# Designing an antibody against phage tail assembly chaperone G

The target is phage tail assembly chaperone G from Bacillales: MENSIKITLRIKGENKTFINDFVSARVFKNALSLNKHFSEGRDLGDVTTFEKMVEFICMAFDHKFTVEDVWDGLSAAQIQTEPVRIFNEALSLGGLAVKTPPEEGGNEPGE

The starting antibody Fv, with each chain numbered sequentially: VH: QVQLQESGPGLVKPSETLSLTCTVSGSILNWFNWHWVRQPPGKGLEGLGVITNDGNAYYNSALMSRVTISKDNSKSQVSLKMSSLTAADTAVYYCARSFVLNNLDVWGQGTTVTVSS VL: DIQMTQSPSSLSASLGDRVTISCSASQGINKLLNWYQQKPDGTVKLLIYYASTLKSGVPSRFSGSGSGTDYTLTISSLQPEDIATYYCQQGRERPATFGGGTKLEIK

The two are predicted to dock like this:
């Protein structure tokens, strides 16, 4: 996978996919700053917390869409997972990926 | 304010299965990764494993055959199950969280588990 | 799993001393190295993450450095409240693994 991230937003009833194929050092810098914010035991679960991640998403896609497009275009379930997925991908492109073990292993029960 | 509270039995018998629960308040379960770490008496911290924000779990290779970590978003709980207990499993058990870079920024107070006949 | 080697295992120092604790990983961890303080009552707190970033509220006498496989925690002027056991932990791979700990005592 090259230097890209993507997100799909529902806009006017249709799913539209946005791609940033050049994730800049500015995006990475903002990801590091936001990582510091979330890595120091701060309370998360109010609207302000989600607003910070939505603003990050908009910046990470070069403002090809607005914060309102994100609020309207992600489902209530998607806002629980998409911000962190995109955030992690941005960090990974800058070389700060937490590695998955070389292979799936062991006795994971699956339930 | 983020709080993690471990709960479970303090005393369990050898060969049985340990079940611990970490109750989380003030944090979004799906934005963080949730770790279990234990400390046997007089020894250091030992990571048991982590359940990541996407629901996948990754375990300490020495213990992976006996350990299961799961989460329940509706109850805001993370669980540890460990089978085939021996006296060597006597320890304080902690839950902790991390964001994406795996630094454990919030820890529970720990719960003592003694494995004894 | 990445193995973490921490030294020394115990250390006695006088108040005001500069204290250095070392941590080595079995492979490069790209500064994804964290330091924890465990007080005698068992409470564990994050001190430093990403090798050198001081968590807010941690006294400035604590600092971290290193890269690749070798990392260092430094206390520039030892205080009485620094009596604790210190652990390094790699964040490069899942699951997290810890060094063996350094028990710090004041002479």
């Amino acid at each position: 996978m090259e230097n890209s991230i993507k997100i799909t937003l529902r806009i006017k009833g249709e799913n539209k996919t946005f791609i940033n194929d050049f994730v800049s050092a500015r995006v990475f810098k903002n990801a590091l700053s936001l990582n510091k914010h979330f890595s120091e035991g701060r309370d998360l679960g109010d609207v302000t917390t989600f607003e910070k991640m939505v603003e990050f998403i908009c910046m990470a896609f070069d403002h090809k869409f607005t914060v309102e497009d994100v609020w309207d275009g992600l489902s209530a379930a998607q806002i629980q997972t998409e911000p962190v997925r995109i955030f992690n991908e941005a960090l990974s492109l800058g070389g700060l990926a937490v590695k998955t073990p070389p292979e799936e292993g062991g006795n994971e029960p699956g339930e | 304010q983020v709080q993690l509270q471990e709960s479970g039995p303090g005393l369990v018998k050898p060969s049985e299965t340990l079940s611990l629960t970490c109750t989380v308040s003030g944090s979004i379960l799906n934005w963080f990764n949730w770790h279990w770490v234990r400390q046997p008496p007089g020894k250091g911290l030992e990571g048991l494993g982590v359940i990541t924000n996407d629901g996948n779990a990754y375990y300490n290779s020495a213990l992976m055959s006996r350990v299961t970590i799961s989460k329940d978003n509706s109850k805001s709980q993370v669980s540890l199950k460990m089978s085939s207990l021996t006296a060597a499993d006597t320890a304080v058990y902690y839950c902790a969280r991390s964001f994406v870079l795996n630094n454990l920024d919030v820890w529970g107070q720990g719960t003592t588990v003694t494995v004894s006949s | 799993d990445i193995q973490m080697t921490q030294s020394p295992s115990s250390l006695s120092a006088s108040l005001g001393d500069r204290v250095t604790i070392s941590c080595s990983a079995s492979q490069g961890i790209n500064k994804l190295l964290n330091w924890y303080q465990q007080k005698p009552d068992g409470t564990v707190k994050l001190l430093i993450y990403y090798a050198s970033t001081l968590k807010s509220g941690v006294p400035s006498r604590f600092s971290g450095s290193g890269s690749g496989t070798d990392y260092t925690l430094t206390i520039s002027s030892l205080q009485p409240e620094d009596i604790a056991t210190y652990y390094c932990q790699q964040g490069r791979e899942r699951p997290a693994t810890f060094g063996g700990g350094t028990k710090l005592e004041i002479k």

Every structure and outcome here is a computer prediction, not an experimental measurement.

## Variant 1

We begin with D to H at position H:105. (H: and L: mark the antibody's heavy and light chains; target residues have no prefix.) This CDR-H3 aspartate rests against S39 and hydrogen-bonds to the backbone of E40 and G41.

The predicted effect is neutral, so we keep the parent sequence, our best so far. Histidine bonds to the backbone of S39 instead, perhaps an even trade.

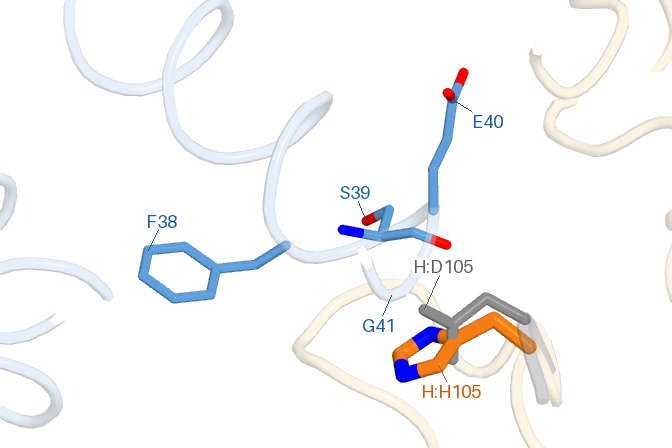
D to H at H:105 near S39, E40 and G41, with the old side chain gray, the new one orange and target residues blue. These views use one predicted model apiece and draw its polar contacts as dashes; the description keeps to bonds found in a majority of the models.

## Variant 2

Next come V to I at H:100, L to A at H:101 and R to Q at L:92. The valine touches F87, N88 and L91; the leucine, N35, L91 and L96; the arginine, A97 and K99.

By the model, binding is about as likely as before, and the parent sequence stays. Isoleucine keeps the valine's partners, alanine only grazes V98, and glutamine makes no stable contact. Why these losses cost nothing overall is unclear.

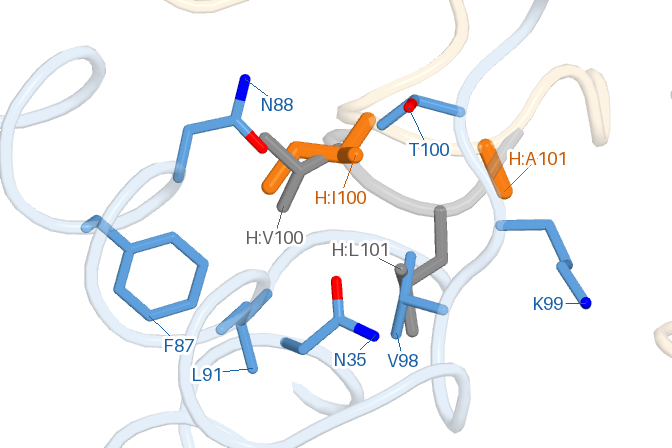
V to I at H:100 and L to A at H:101, near N35, F87, N88 and L91.

## Variant 3

Now take N to Y at H:103, where asparagine hydrogen-bonds to the backbone of S39.

This variant is less likely to bind, by the model, and we drop it. Its pose is too uncertain to interpret, though a bulky ring may fit this polar spot poorly.

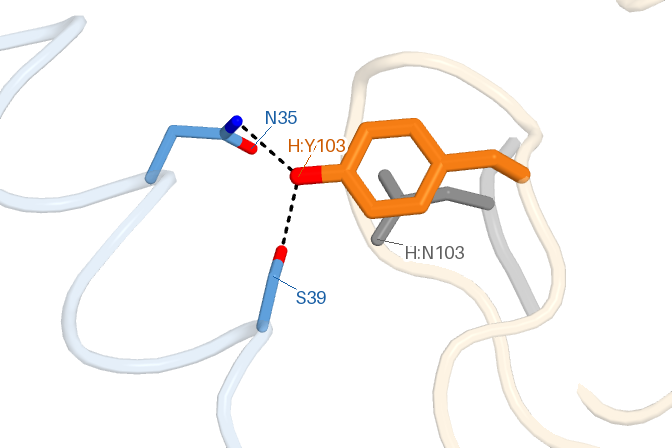
N to Y at H:103, near N35 and S39.

## Variant 4

Here we have L to I at L:32 and L to G at L:54. The first leucine brushes A97; the second, K36 and E40.

The predicted effect is negligible, and neither edit is kept. Contacts at both positions remain faint, suggesting that they contribute little.

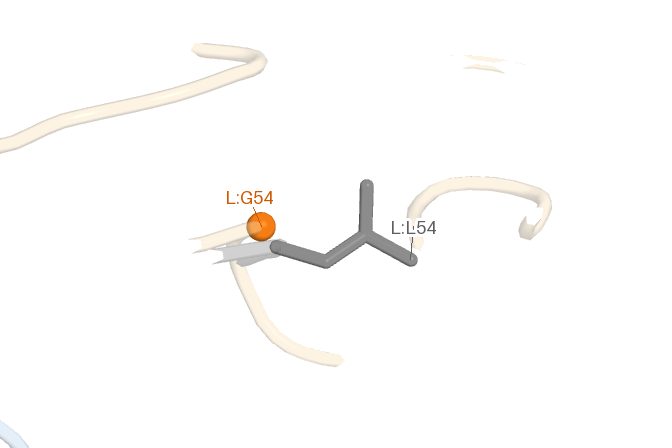
L to G at L:54, with no target residue close enough to draw.

## Variant 5

Consider G to T at H:26, N to S at H:30 and T to R at L:53. The original residues only skim the target, at D43 and L44, Q80, and K36 respectively.

The model sees little difference, so the parent sequence stands. Serine gains a hydrogen bond to the Q80 backbone, while threonine stays peripheral and arginine finds no lasting partner. An exposed bond may add little because water competes for it.

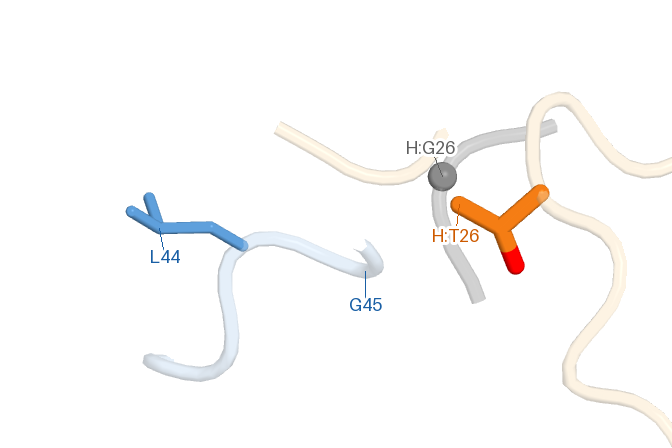
G to T at H:26 near L44 and G45, with the old binder overlaid on the new pose.

## Variant 6

We pair N to Q at H:103 with E to M at L:93. The asparagine bonds to the S39 backbone, and the glutamate lightly touches V98 and K99.

The predicted effect is positive, and both edits enter the parent sequence. Glutamine only brushes N35 and S39, while methionine packs against K99. Its flexible, nonpolar side chain may suit lysine's hydrocarbon stem, but we cannot separate the two edits.

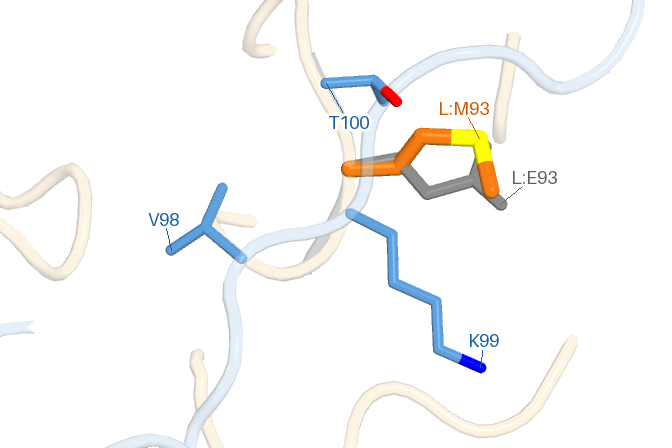
E to M at L:93, near V98, K99 and T100.

## Variant 7

Now for W to Y at H:31, F to Y at H:32 and N to T at H:56. The tryptophan covers F38, T49, F50, M53, Q80, P83 and V84, bonding to the backbone of I79 and Q80. The phenylalanine touches F38 and D43, and the asparagine grazes P109.

Predicted binding hardly moves, and we keep none of them. H:Y31 preserves most of the packing, H:Y32 bonds to the F38 backbone, and H:T56 loses touch. Small gains and losses may cancel.

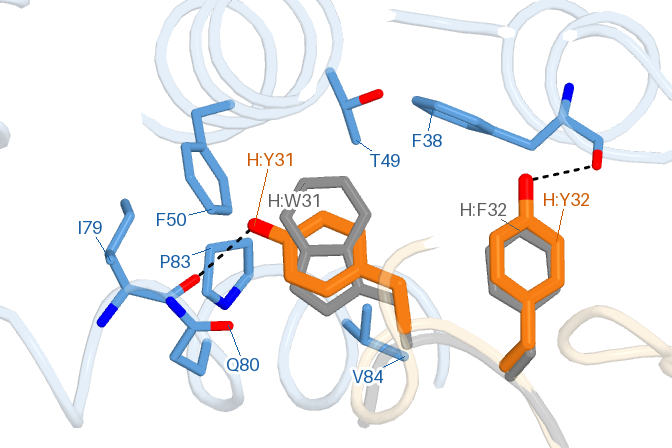
W to Y at H:31 and F to Y at H:32, near F38, F50, I79 and V84.

## Variant 8

What about W to Y at H:31 alone? The tryptophan lies on the largely hydrophobic patch around F50, M53 and V84.

The predicted effect is again neutral, leaving the parent sequence unchanged. Tyrosine gives up F38 and the Q80 hydrogen bond but keeps the rest, so the smaller ring seems sufficient.

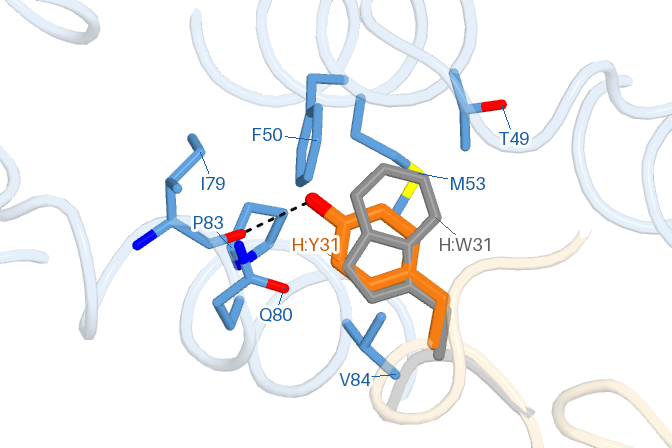
W to Y at H:31, near F50, M53, I79 and V84.

## Variant 9

This variant combines D to G at H:105, S to K at L:56 and R to Q at L:92. The aspartate bonds to the backbone of E40 and G41, and the serine to E40. The arginine bonds to the backbone of A97 and K99, close to K99's positive charge.

By the model, it is far more likely to bind, and it becomes the parent sequence. Glycine makes only faint contact. Lysine keeps a backbone bond to E40 and touches R42, despite their like charges. Glutamine retains the backbone pairing with K99, and H:Q103 gains a bond to N35.

Removing a negative charge near E40 and a positive one near K99 may relieve repulsion, but no edit earns individual credit. Changes removing those charges brought no gain in variants 1 and 2.

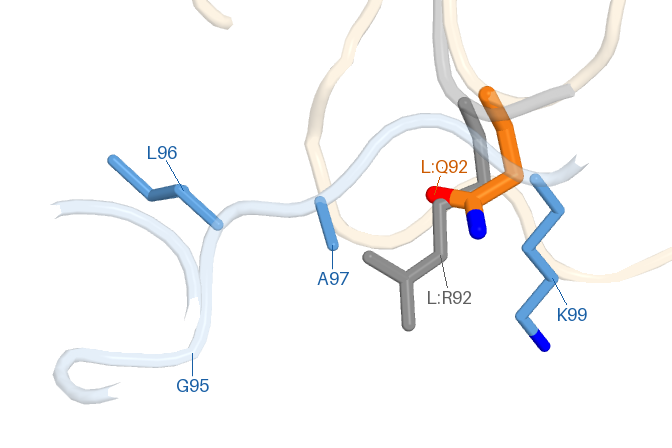
R to Q at L:92, near G95, L96, A97 and K99.

## Variant 10

Next are F to Y at H:99 and Y to D at L:49. The phenylalanine sits against N35, F38 and F87; the tyrosine lies along K36 and E40, hydrogen-bonding to the latter.

The predicted effect is strongly negative, and both are discarded. No reliable pose emerges. A hydroxyl among hydrophobic rings could be responsible, as could an acid beside E40.

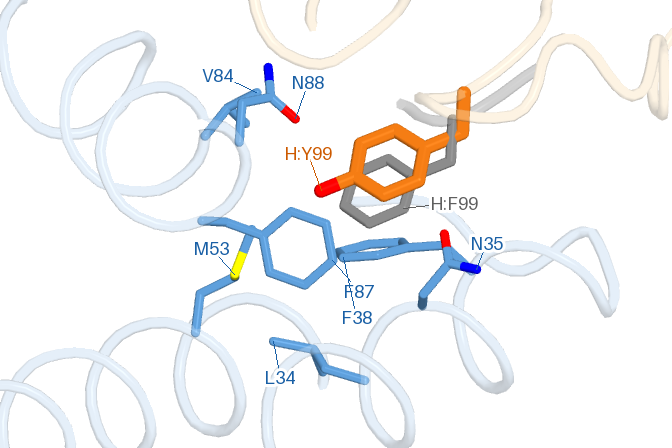
F to Y at H:99, near N35, F38, M53 and F87.

## Variant 11

Take F to D at H:99 by itself, replacing the ring that touches N35, F38 and F87.

Binding is much less likely, by the model, so the phenylalanine stays. Aspartate hydrogen-bonds to N35 and S39 but loses F87. Those bonds probably cannot repay the cost of losing aromatic packing and placing a charge in nonpolar surroundings.

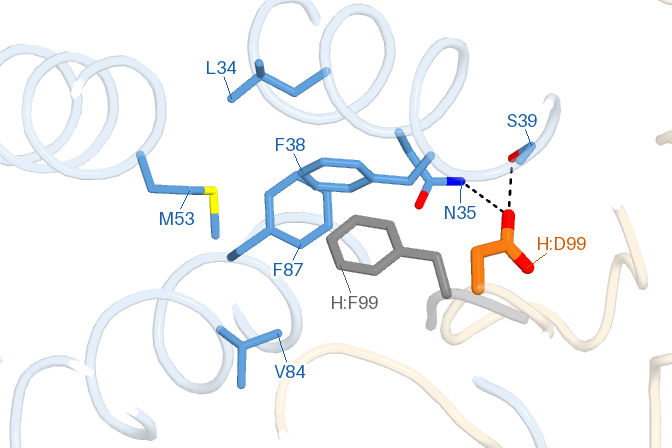
F to D at H:99, near N35, F38, S39 and F87.

## Variant 12

We turn to M to Y at L:93, where methionine leans on K99.

The predicted effect is about nil, and methionine remains. Tyrosine touches K99 and also reaches P101, suggesting that either side chain can supply the packing here.

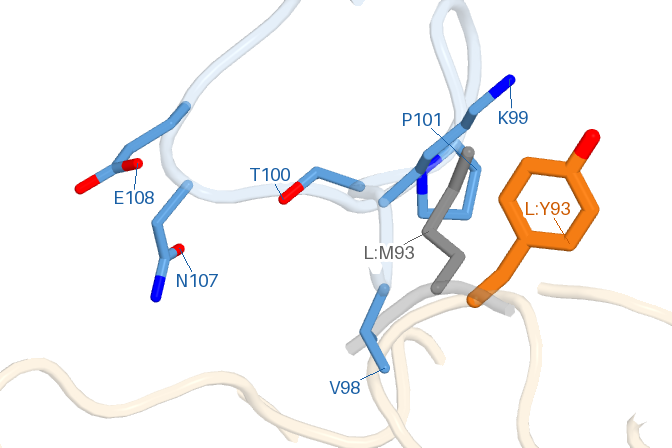
M to Y at L:93, near K99, T100 and P101.

## Variant 13

Here the edits are F to L at H:99 and L to M at H:101. The phenylalanine contacts N35, F38 and F87; the leucine, L91 and L96.

The model rates this variant far less likely to bind, and we set it aside. H:L99 touches F38 and S39 but misses N35 and F87, while H:M101 loses L91. Hydrophobicity may be insufficient without the right shape, though either edit could be responsible.

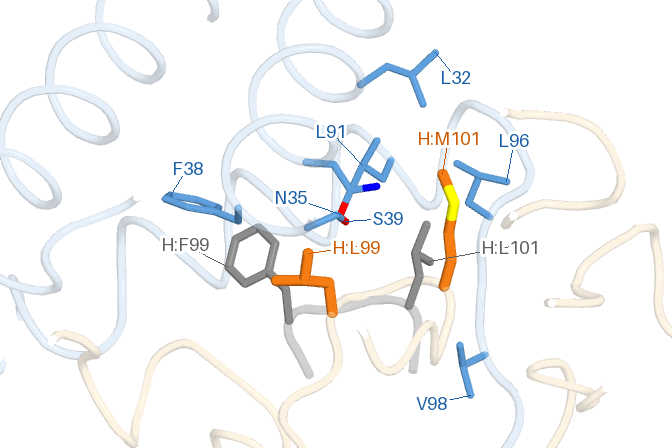
F to L at H:99 and L to M at H:101, near F38, S39, L91 and L96.

## Variant 14

Consider L to M at L:32, Y to K at L:50 and Q to R at L:92. The leucine grazes A97, the tyrosine packs against L96, and the glutamine pairs with K99 through the backbone.

The predicted effect is negative, so the parent sequence holds. Methionine stays marginal, lysine loses L96, and arginine bonds to the A97 backbone but returns positive charge beside K99. Lost packing and repulsion are both plausible causes.

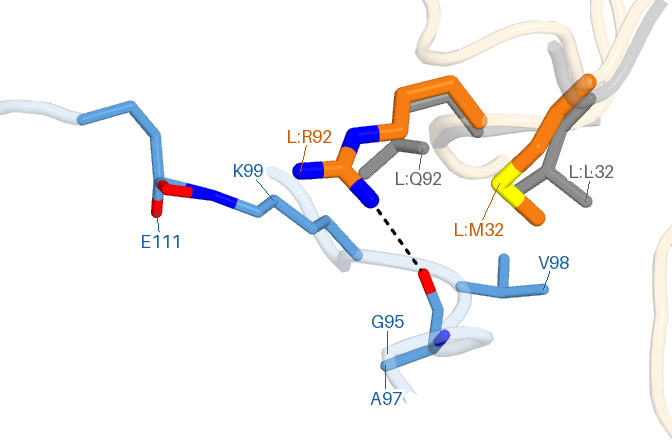
Q to R at L:92 and L to M at L:32, near A97, V98 and K99.

## Variant 15

We revisit W to Y at H:31, now with variant 9's edits present. The tryptophan still spans the patch from F38 and F50 to V84.

This variant is more likely to bind, by the model, and becomes the parent sequence. Tyrosine makes the same contacts as in variant 8, but H:I28 now reaches D46 and H:F99 reaches M53. Perhaps the smaller ring lets its neighbors settle closer in this background; its own contacts do not explain the difference.

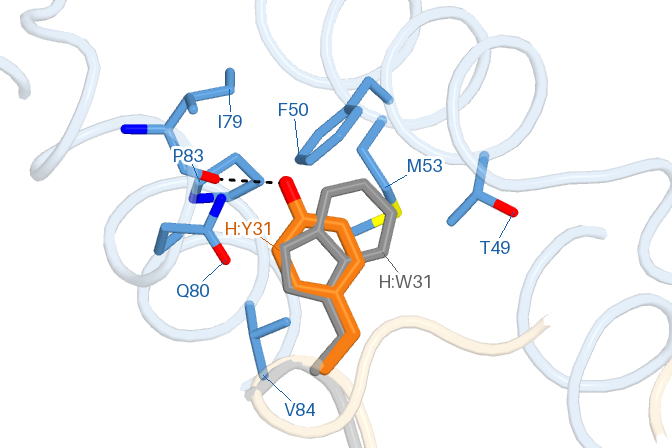
W to Y at H:31, near T49, F50, M53, I79 and V84.

## Variant 16

Now we combine Y to F at H:31, Y to H at H:58 and Q to G at H:103. H:Y31 covers the F50 patch and bonds to the I79 backbone. H:Y58 touches T100, P101 and N107, and H:Q103 bonds to N35 and S39.

The predicted effect is sharply negative, and we keep the parent sequence. Phenylalanine loses P83 and the I79 bond, histidine retains only T100, and glycine has no stable contact. Any of these losses could matter.

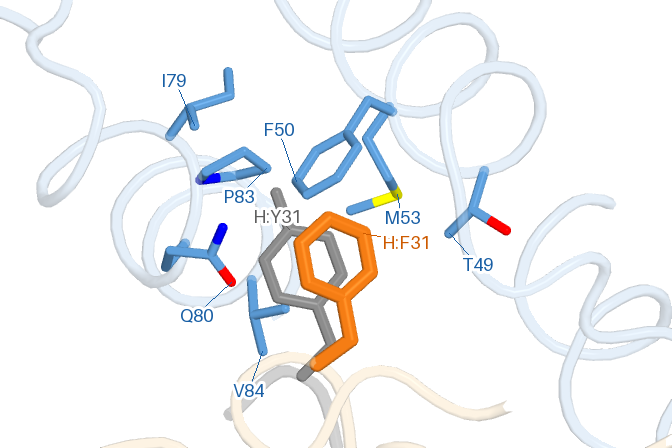
Y to F at H:31, near F50, I79, Q80 and P83.

## What the target wants

The best design is variant 15, which also carries the edits of variants 6 and 9. By the model, it is far more likely to bind than the starting antibody.

Its sequence is: VH: QVQLQESGPGLVKPSETLSLTCTVSGSILNYFNWHWVRQPPGKGLEGLGVITNDGNAYYNSALMSRVTISKDNSKSQVSLKMSSLTAADTAVYYCARSFVLNQLGVWGQGTTVTVSS VL: DIQMTQSPSSLSASLGDRVTISCSASQGINKLLNWYQQKPDGTVKLLIYYASTLKKGVPSRFSGSGSGTDYTLTISSLQPEDIATYYCQQGQMRPATFGGGTKLEIK

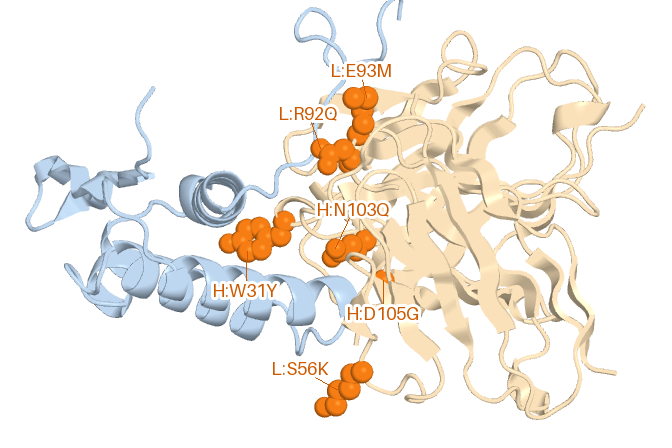
The final complex, with the target pale blue, the binder pale orange and side chains that differ from the start as orange spheres.

The predictions favor aromatic packing on the target's helices. The clearest case is phenylalanine at H:99, against F38, M53 and F87: every variant replacing it fares much worse, though only aspartate is tested alone. At H:31, they favor a ring that covers F50 and V84 and bonds to the I79 backbone, with tyrosine matching or beating tryptophan depending on the background.

Around this core, the evidence comes mostly from combined edits. The predictions favor glutamine at H:103 beside N35 and S39, methionine or tyrosine at L:93 against K99, and the combination of H:G105, L:K56 and L:Q92. They also lean toward keeping the tyrosines at L:49, L:50 and H:58, which meet E40, L96 and P101 respectively.

They disfavor an acid at H:99, a bulky ring at H:103 and, more tentatively, positive charge facing K99.